Nanobody mutations against a Burkholderia antibiotic biosynthesis monooxygenase

The site on this antibiotic biosynthesis monooxygenase from Burkholderia posed a problem of mixed chemistry. Acidic side chains lay among small and branched hydrophobic ones on a helical surface, beside strand residues and a largely polar N-terminal segment. A nanobody had to cover the greasy patches while compensating any charged group that it took out of water.

Target sequence: MSKVDHHSRNCEQEVMLVISIQTLPGKGHEQIAAYEKLAPLVRAEQGCLQYDLHSVVGDENRFVLIERWASTEALAAHDVTPHMIAADAHSPTFRAAPARVLQLAPDSLA

Starting nanobody: EVQLVESGGGVVQPGGSLRLSCAASGFTFRGYWMSWVRQAPGKGPEWVSSIGRRGYLLLYADSVKGRFTISRDNSKNTLYLQMNSLRPEDTALYYCARDPVYISGGVIIIDFDHSSQGTLVTVSS

Modelled complex:
Amino acid sequence: MSKVDHHSRNCEQEVMLVISIQTLPGKGHEQIAAYEKLAPLVRAEQGCLQYDLHSVVGDENRFVLIERWASTEALAAHDVTPHMIAADAHSPTFRAAPARVLQLAPDSLA
Amino acid sequence: EVQLVESGGGVVQPGGSLRLSCAASGFTFRGYWMSWVRQAPGKGPEWVSSIGRRGYLLLYADSVKGRFTISRDNSKNTLYLQMNSLRPEDTALYYCARDPVYISGGVIIIDFDHSSQGTLVTVSS
């Protein structure tokens, strides 16, 4: 029996994520290598507007990933891609903790 | 094999709060979206909320937005629903469900392959 789908008006608004990443000591290069392999696949996904990794000045083991997605639906599709599932299975080998994610609301804080 | 066991239901007055928990076993919890569903007496099931694999993709039915918060702890294989500002119309059997989410035609398809038996939430004065 088919379940009721969730049709969100959020598909008309961008979603922005700020992702804080801490690697194990000396493993920052593994984060960079993982990103370099993954980014072309992610950027080819429908609705990916931005997928950029930045190093943190003064800390070789800390990074920030900036993501923008055209809609909640695009982000949901991204979440279940084989390349993201594989990447999430691999990242614990070089990260000190699960990445911390801030999802920004599309509207102002008013 | 797959087991979902919920807890935290009870009787509360309007405006009160409850926190539901759902303990998962028999599958790789962190690999699945999870959902809460409720069924009021004499009514069909109503989707309440869903959460993505990594815990930050959060979806809510309009009827509960701003009052309910879904969360998960993948290290404990546990799903949560914090219910605040409860109303009599929130009275229902609440159950958690495993969700093999996929996207079709630009729309998120929410469908459940396993669910718990449910915990009763009663909101009355």

All complexes here were modeled, and all outcomes were predicted from those models rather than measured. Residues were numbered sequentially along each chain, without an antibody numbering scheme. Every mutation was made in the binder, on the running best, and judged against it.

Round 1 combined R53K and R54G, and ranked far worse than the starting design. Both arginines had formed salt bridges with the target's helical D79 and D88, and R53 had also hydrogen bonded with D79 and rested against target I85. With lysine and glycine in their place, the nanobody could not be placed reliably. Weaker pairing with the two acids was a likely cause, though this round could not separate the mutations.

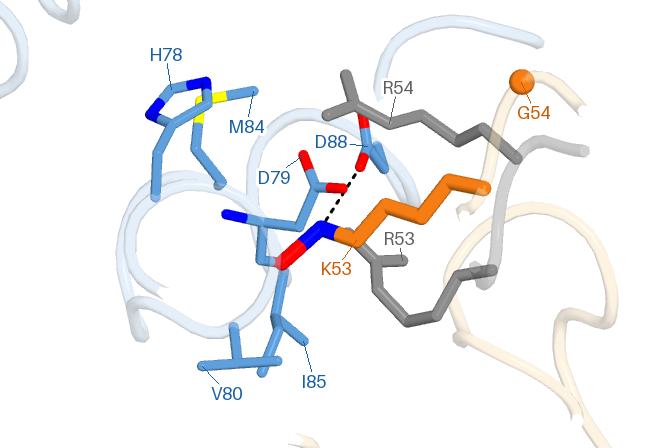
R53K and R54G beside target D79, I85 and D88, with old side chains in gray, new ones in orange and target residues in blue. Dashes in these pictures mark polar contacts in a single prediction; only those that persist from model to model count as bonds in the text.

Round 2 introduced G31D, which was predicted to bind better. The glycine had made no consistent contact, and the aspartate only grazed target I85, so the contacts did little to explain the gain. G31D was carried forward in the running best.

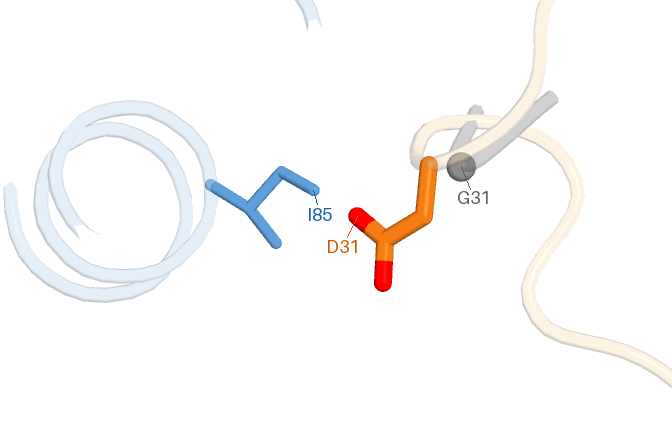
G31D beside target I85.

In round 3, R53H was predicted to be severely damaging. The arginine's hydrogen bonds to target D79 and salt bridges to D79 and D88 gave way to a complex with no dependable arrangement. Histidine, shorter and mostly neutral, probably could neither span the two acids nor offset their charge.

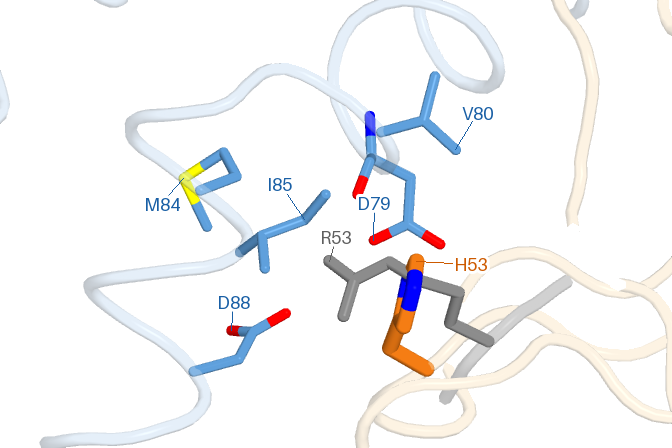
R53H with target D79, V80, M84, I85 and D88.

Round 4 paired W33R with G106H and ranked far worse. Binder W33 had lain against target A76 and hydrogen bonded to D79, while binder G106 had only brushed target E73. The variant had no convincing binding mode. Losing the indole, which offers both a flat surface and a hydrogen bond donor, was a plausible cause, but neither mutation was tried alone.

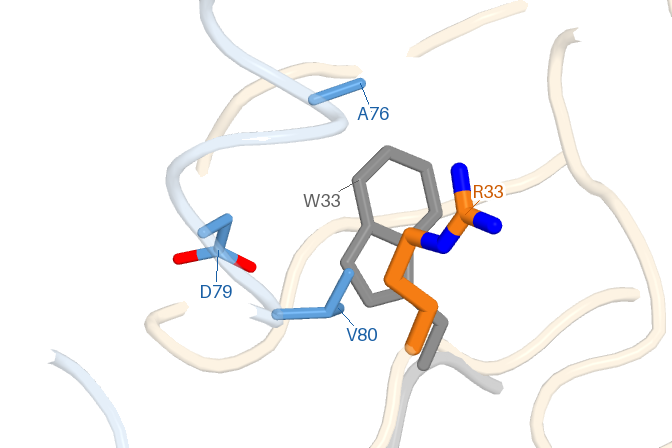
W33R with target A76, D79 and V80.

Y56R, in round 5, was predicted to bind more weakly. The tyrosine had covered the target's strand residues L17 and V101. Arginine kept V101, exchanged L17 for I19 and formed a salt bridge with target E67, but it also came near the target's positively charged R95. That repulsion, or the loss of the ring, may have outweighed the new ion pair.

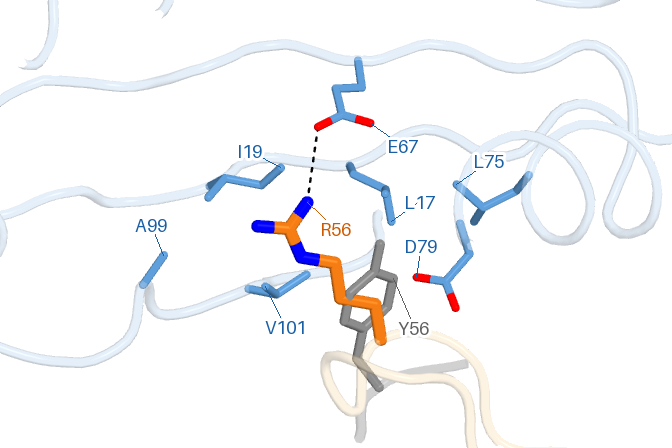
Y56R among target L17, I19, E67 and V101.

Round 6 tried Y56L, which ranked worse. Leucine still contacted target L17 and V101, and binder D31 settled against target I85. Because the partners of position 56 were unchanged, the contacts gave no clear explanation. Taken with Y56R, the result suggested that a broad aromatic ring suited this patch better than an aliphatic or charged side chain.

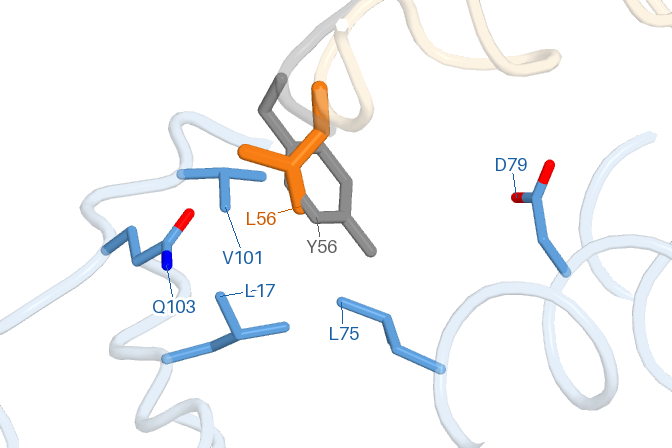
Y56L with target L17, L75 and V101.

In round 7, L57W was predicted to bind far worse. Leucine had sat against target L75 and A76, whereas tryptophan met T72 and L75, and the nanobody shifted. Binder W33, P45 and R54 gained contact with target D79, V4 and D88, respectively, while binder W47, Y56 and V107 lost contact with target V4, L17 and H7. The indole was apparently too bulky to fit without disturbing distant parts of the interface.

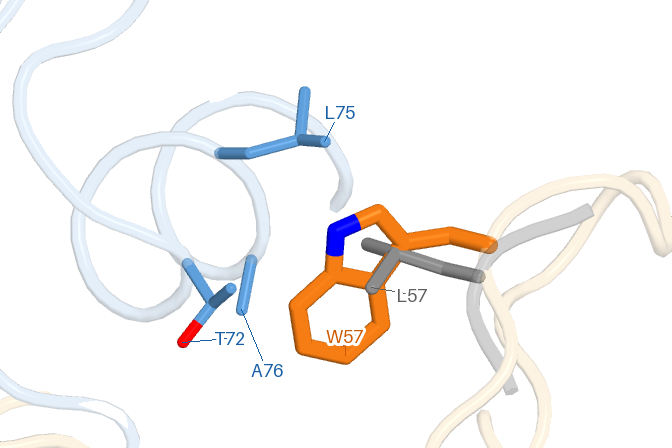
L57W against target T72, L75 and A76.

Round 8 made R53K and L59Y together, and the pair ranked far worse. Binder R53 had bridged target D79 and D88, and binder L59 had touched target H6. The modeling found no trustworthy placement for the variant. Suspicion fell on R53K, shared with round 1, but it again had a companion mutation.

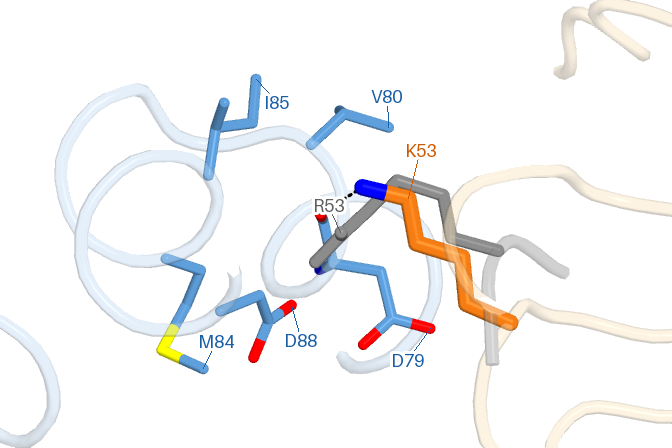
R53K near target D79, I85 and D88.

R54K, in round 9, was predicted to be advantageous. Arginine had formed salt bridges with target D79 and D88, while lysine paired with D88 alone and also lay against it. The shorter side chain may have fitted that acid more snugly while keeping the positive charge. R54K joined G31D in the running best.

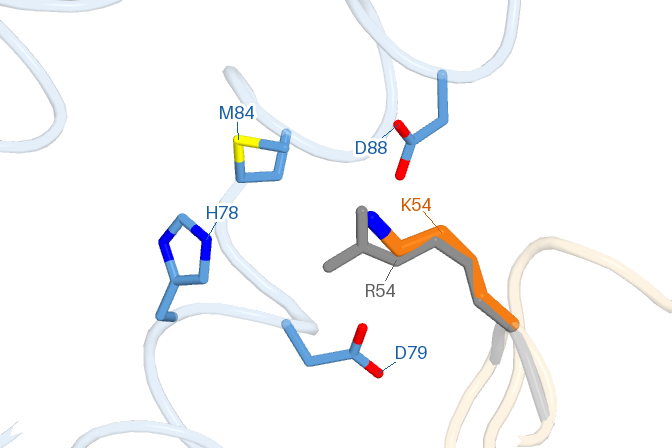
R54K with target H78, D79, M84 and D88.

Round 10 tested R53Y, which was expected to hurt greatly. The arginine's network with target D79, I85 and D88 was replaced by no reliable interface. Tyrosine can donate a hydrogen bond, but its rigid, uncharged ring was presumably a poor substitute between two carboxylates.

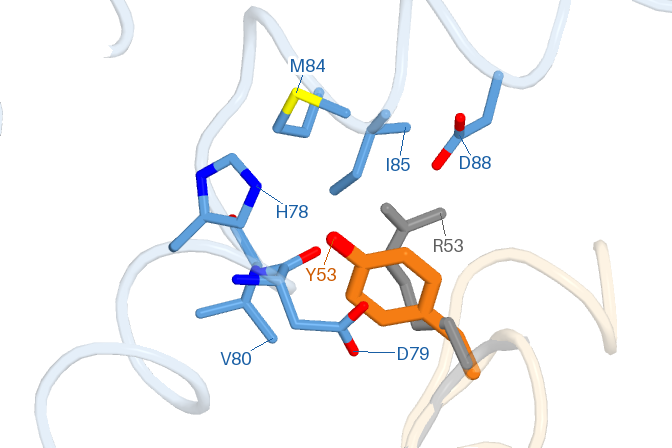
R53Y laid onto the earlier design's pose, with target D79, I85 and D88.

Round 11 made R53K alone, and it ranked far worse. As in rounds 1 and 8, the bonds to target D79 and D88 gave way to an uncertain complex, and this time lysine was the only change. Positive charge was therefore not enough at position 53. The likely requirement was arginine's long reach and flat guanidinium group, which donates hydrogen bonds in several directions.

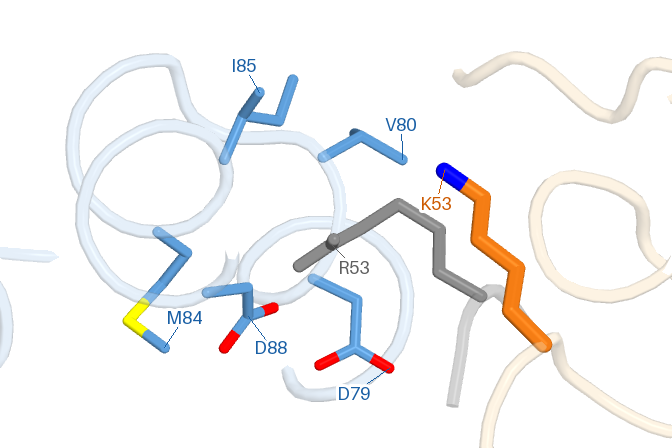
R53K with target D79, V80, M84, I85 and D88.

In round 12, a variant with D31P and I103V was predicted to bind far more weakly. Proline lost the aspartate's glancing contact with target I85. Valine kept the isoleucine's contact with target A77 and added A76, while binder F112 came away from target V4. These modest changes hardly explained so large a drop. Proline may have constrained its loop unfavorably, but the two effects were not separated.

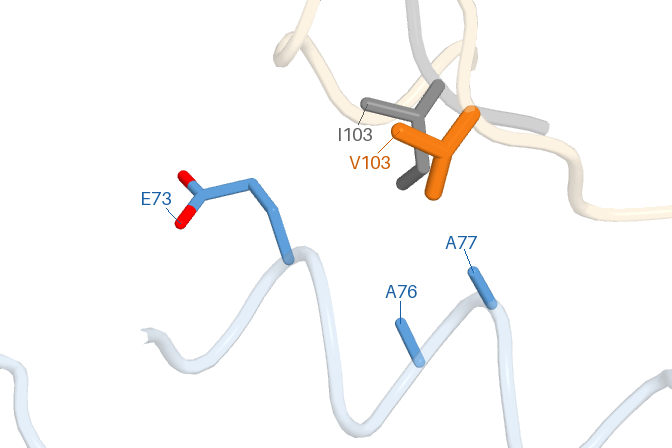
I103V beside target E73, A76 and A77.

F112W, in round 13, was predicted to be tolerated, ranking about level with the running best. Phenylalanine had contacted target V4, and tryptophan reached both S2 and V4. The target's N-terminal segment seemed to have room for a larger ring without rewarding it, and F112 was retained.

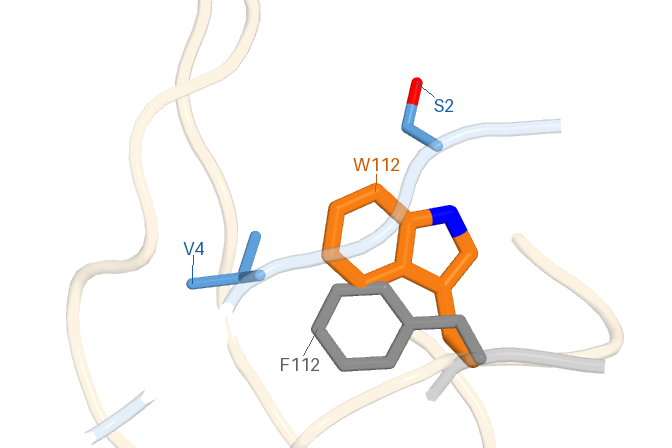
F112W beside target S2 and V4.

Round 14 combined V101Y with F112Y and ranked worse. Binder V101 had just skimmed target V80, and the tyrosine replacing it leaned on target A76, with which binder I108 lost contact. Y112 met target V4 as phenylalanine had. Competition for A76 was one possible reason, although a cost from the new hydroxyl at position 112 could not be excluded.

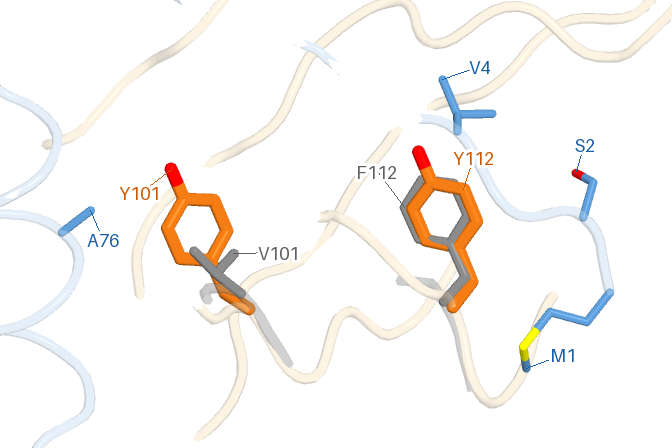
V101Y and F112Y with target M1, S2, V4 and A76.

In round 15, K54Y was predicted to be strongly damaging. Tyrosine stayed against target D88, but offered a hydrogen bond where lysine had made a salt bridge. Since lysine and arginine both served here, position 54 appeared to need a positive charge more than a particular shape.

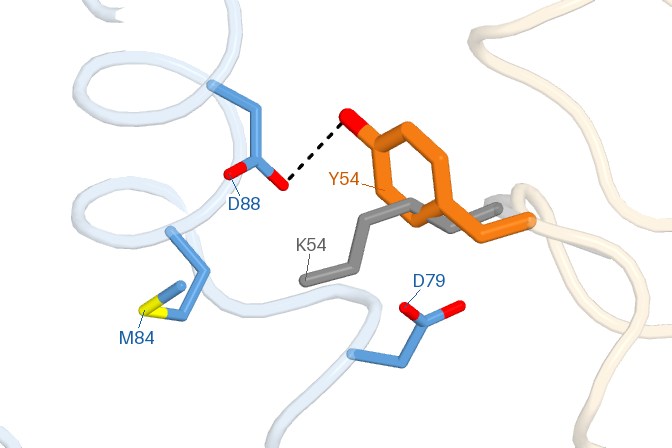
K54Y with target D79, M84 and D88.

Round 16 introduced G52E, which ranked far worse. The glycine had been in marginal contact with target D79, and the glutamate variant yielded no credible bound arrangement. An acidic side chain here probably repelled D79, crowded the neighboring binder R53, or strained a backbone suited to glycine.

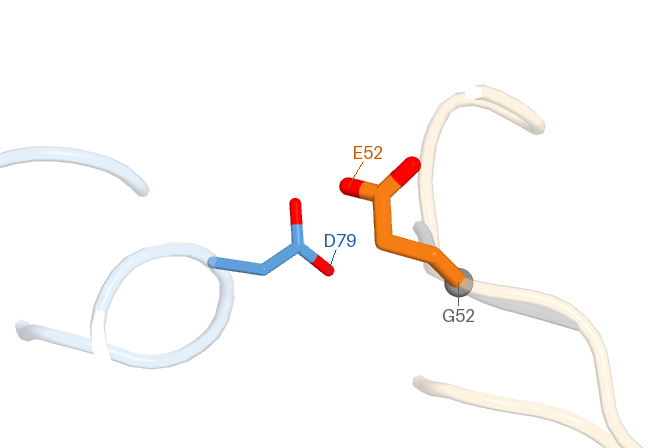
G52E laid onto the earlier design's pose, beside target D79.

D111E, in round 17, left the ranking essentially unchanged. Aspartate had rested against target K3, and glutamate touched it only lightly. With the charge preserved, the closeness of this contact seemed to matter little. The running best kept D111.

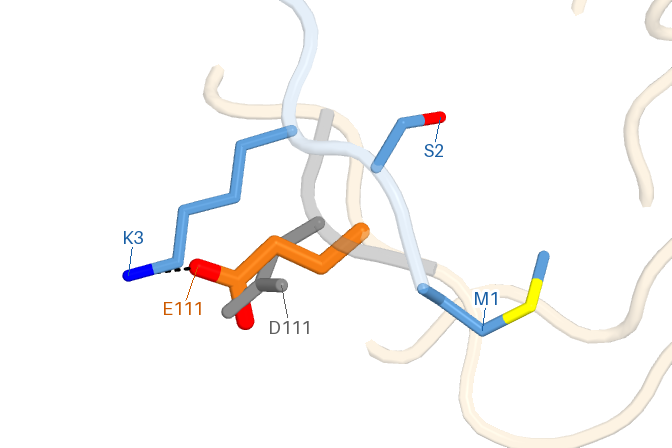
D111E near target M1, S2 and K3.

Round 18 paired Y56H with G106R, and the variant was predicted to bind far worse. Binder Y56 had covered target L17 and V101, and binder G106 had lain at the edge of target N10 and E73. Afterward, the nanobody's position was uncertain. A smaller, more polar ring on the hydrophobic patch, or a long side chain where glycine had been, could each have been responsible.

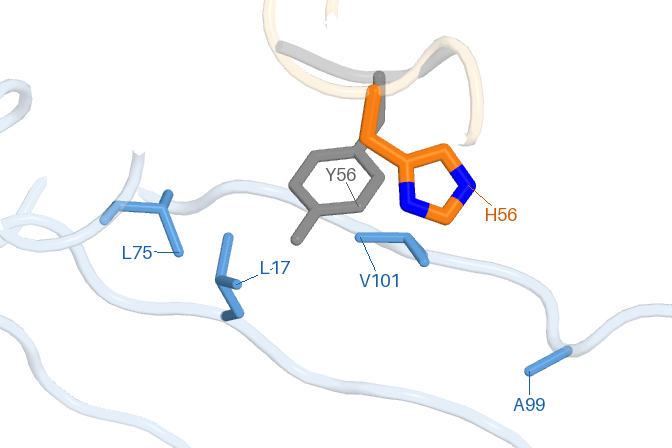
Y56H laid onto the earlier design's pose, with target L17, L75, A99 and V101.

Round 19 combined K54R with P100E, and this variant was predicted to bind more tightly, becoming the running best. Arginine kept the lysine's contacts with target D88 and restored the salt bridge to D79. Neither proline nor glutamate at binder position 100 touched the target consistently. Elsewhere, binder W33 gained contact with target V80, binder P45 met target M1, and binder I108 formed a main-chain hydrogen bond with target H6. Since arginine had ranked below lysine in round 9, P100E probably contributed, perhaps by letting its loop settle differently.

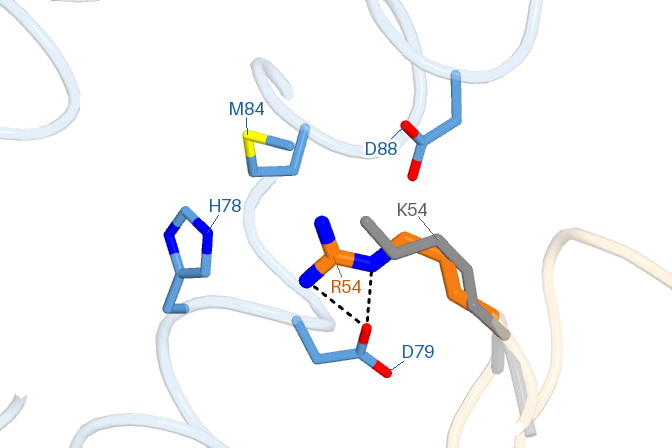
K54R with target H78, D79, M84 and D88.

The round 19 design was the best overall and ranked far better than the start, with a confidently modeled interface. Position 54 had returned to arginine, so its only net mutations were G31D and P100E.

Final nanobody: EVQLVESGGGVVQPGGSLRLSCAASGFTFRDYWMSWVRQAPGKGPEWVSSIGRRGYLLLYADSVKGRFTISRDNSKNTLYLQMNSLRPEDTALYYCARDEVYISGGVIIIDFDHSSQGTLVTVSS

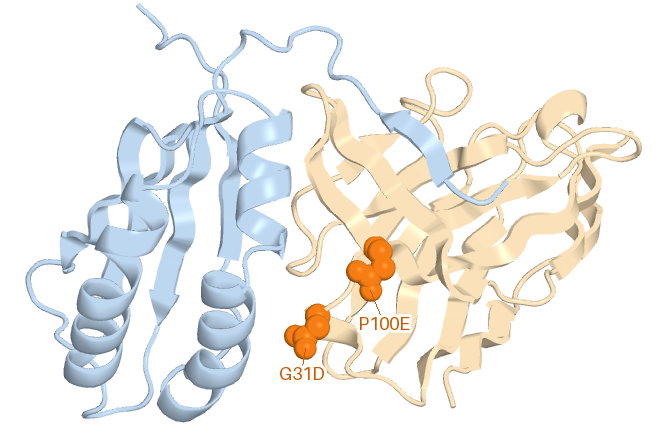
The whole final complex, with the target in pale blue, the binder in pale orange and side chains that differ from the start as orange spheres.

Above all, the predictions favored a binder that met the target's D79 and D88 with positive charge. Binder position 53 called for arginine, as lysine, histidine and tyrosine each ranked far worse. Position 54 accepted arginine or lysine. Around this charged center, the favored designs kept tyrosine at 56 over target L17 and V101, leucine at 57 against target L75 and A76, and glycine at 52. They also kept W33, which contacted target A76 and V80 and hydrogen bonded to D79, though it was never mutated alone.

A second part of the modeled interface ran along the target's N-terminal segment, where binder I108, I110 and F112 made main-chain hydrogen bonds with target H6, V4 and S2. Here the predictions accepted either acid at binder position 111 and either phenylalanine or tryptophan at 112. They also favored aspartate at 31 and, less directly, glutamate at 100, despite little or no target contact. They argued against an acid at 52, any of the tested substitutes for R53, a neutral residue at 54, loss of the tyrosine at 56 and extra bulk at 57.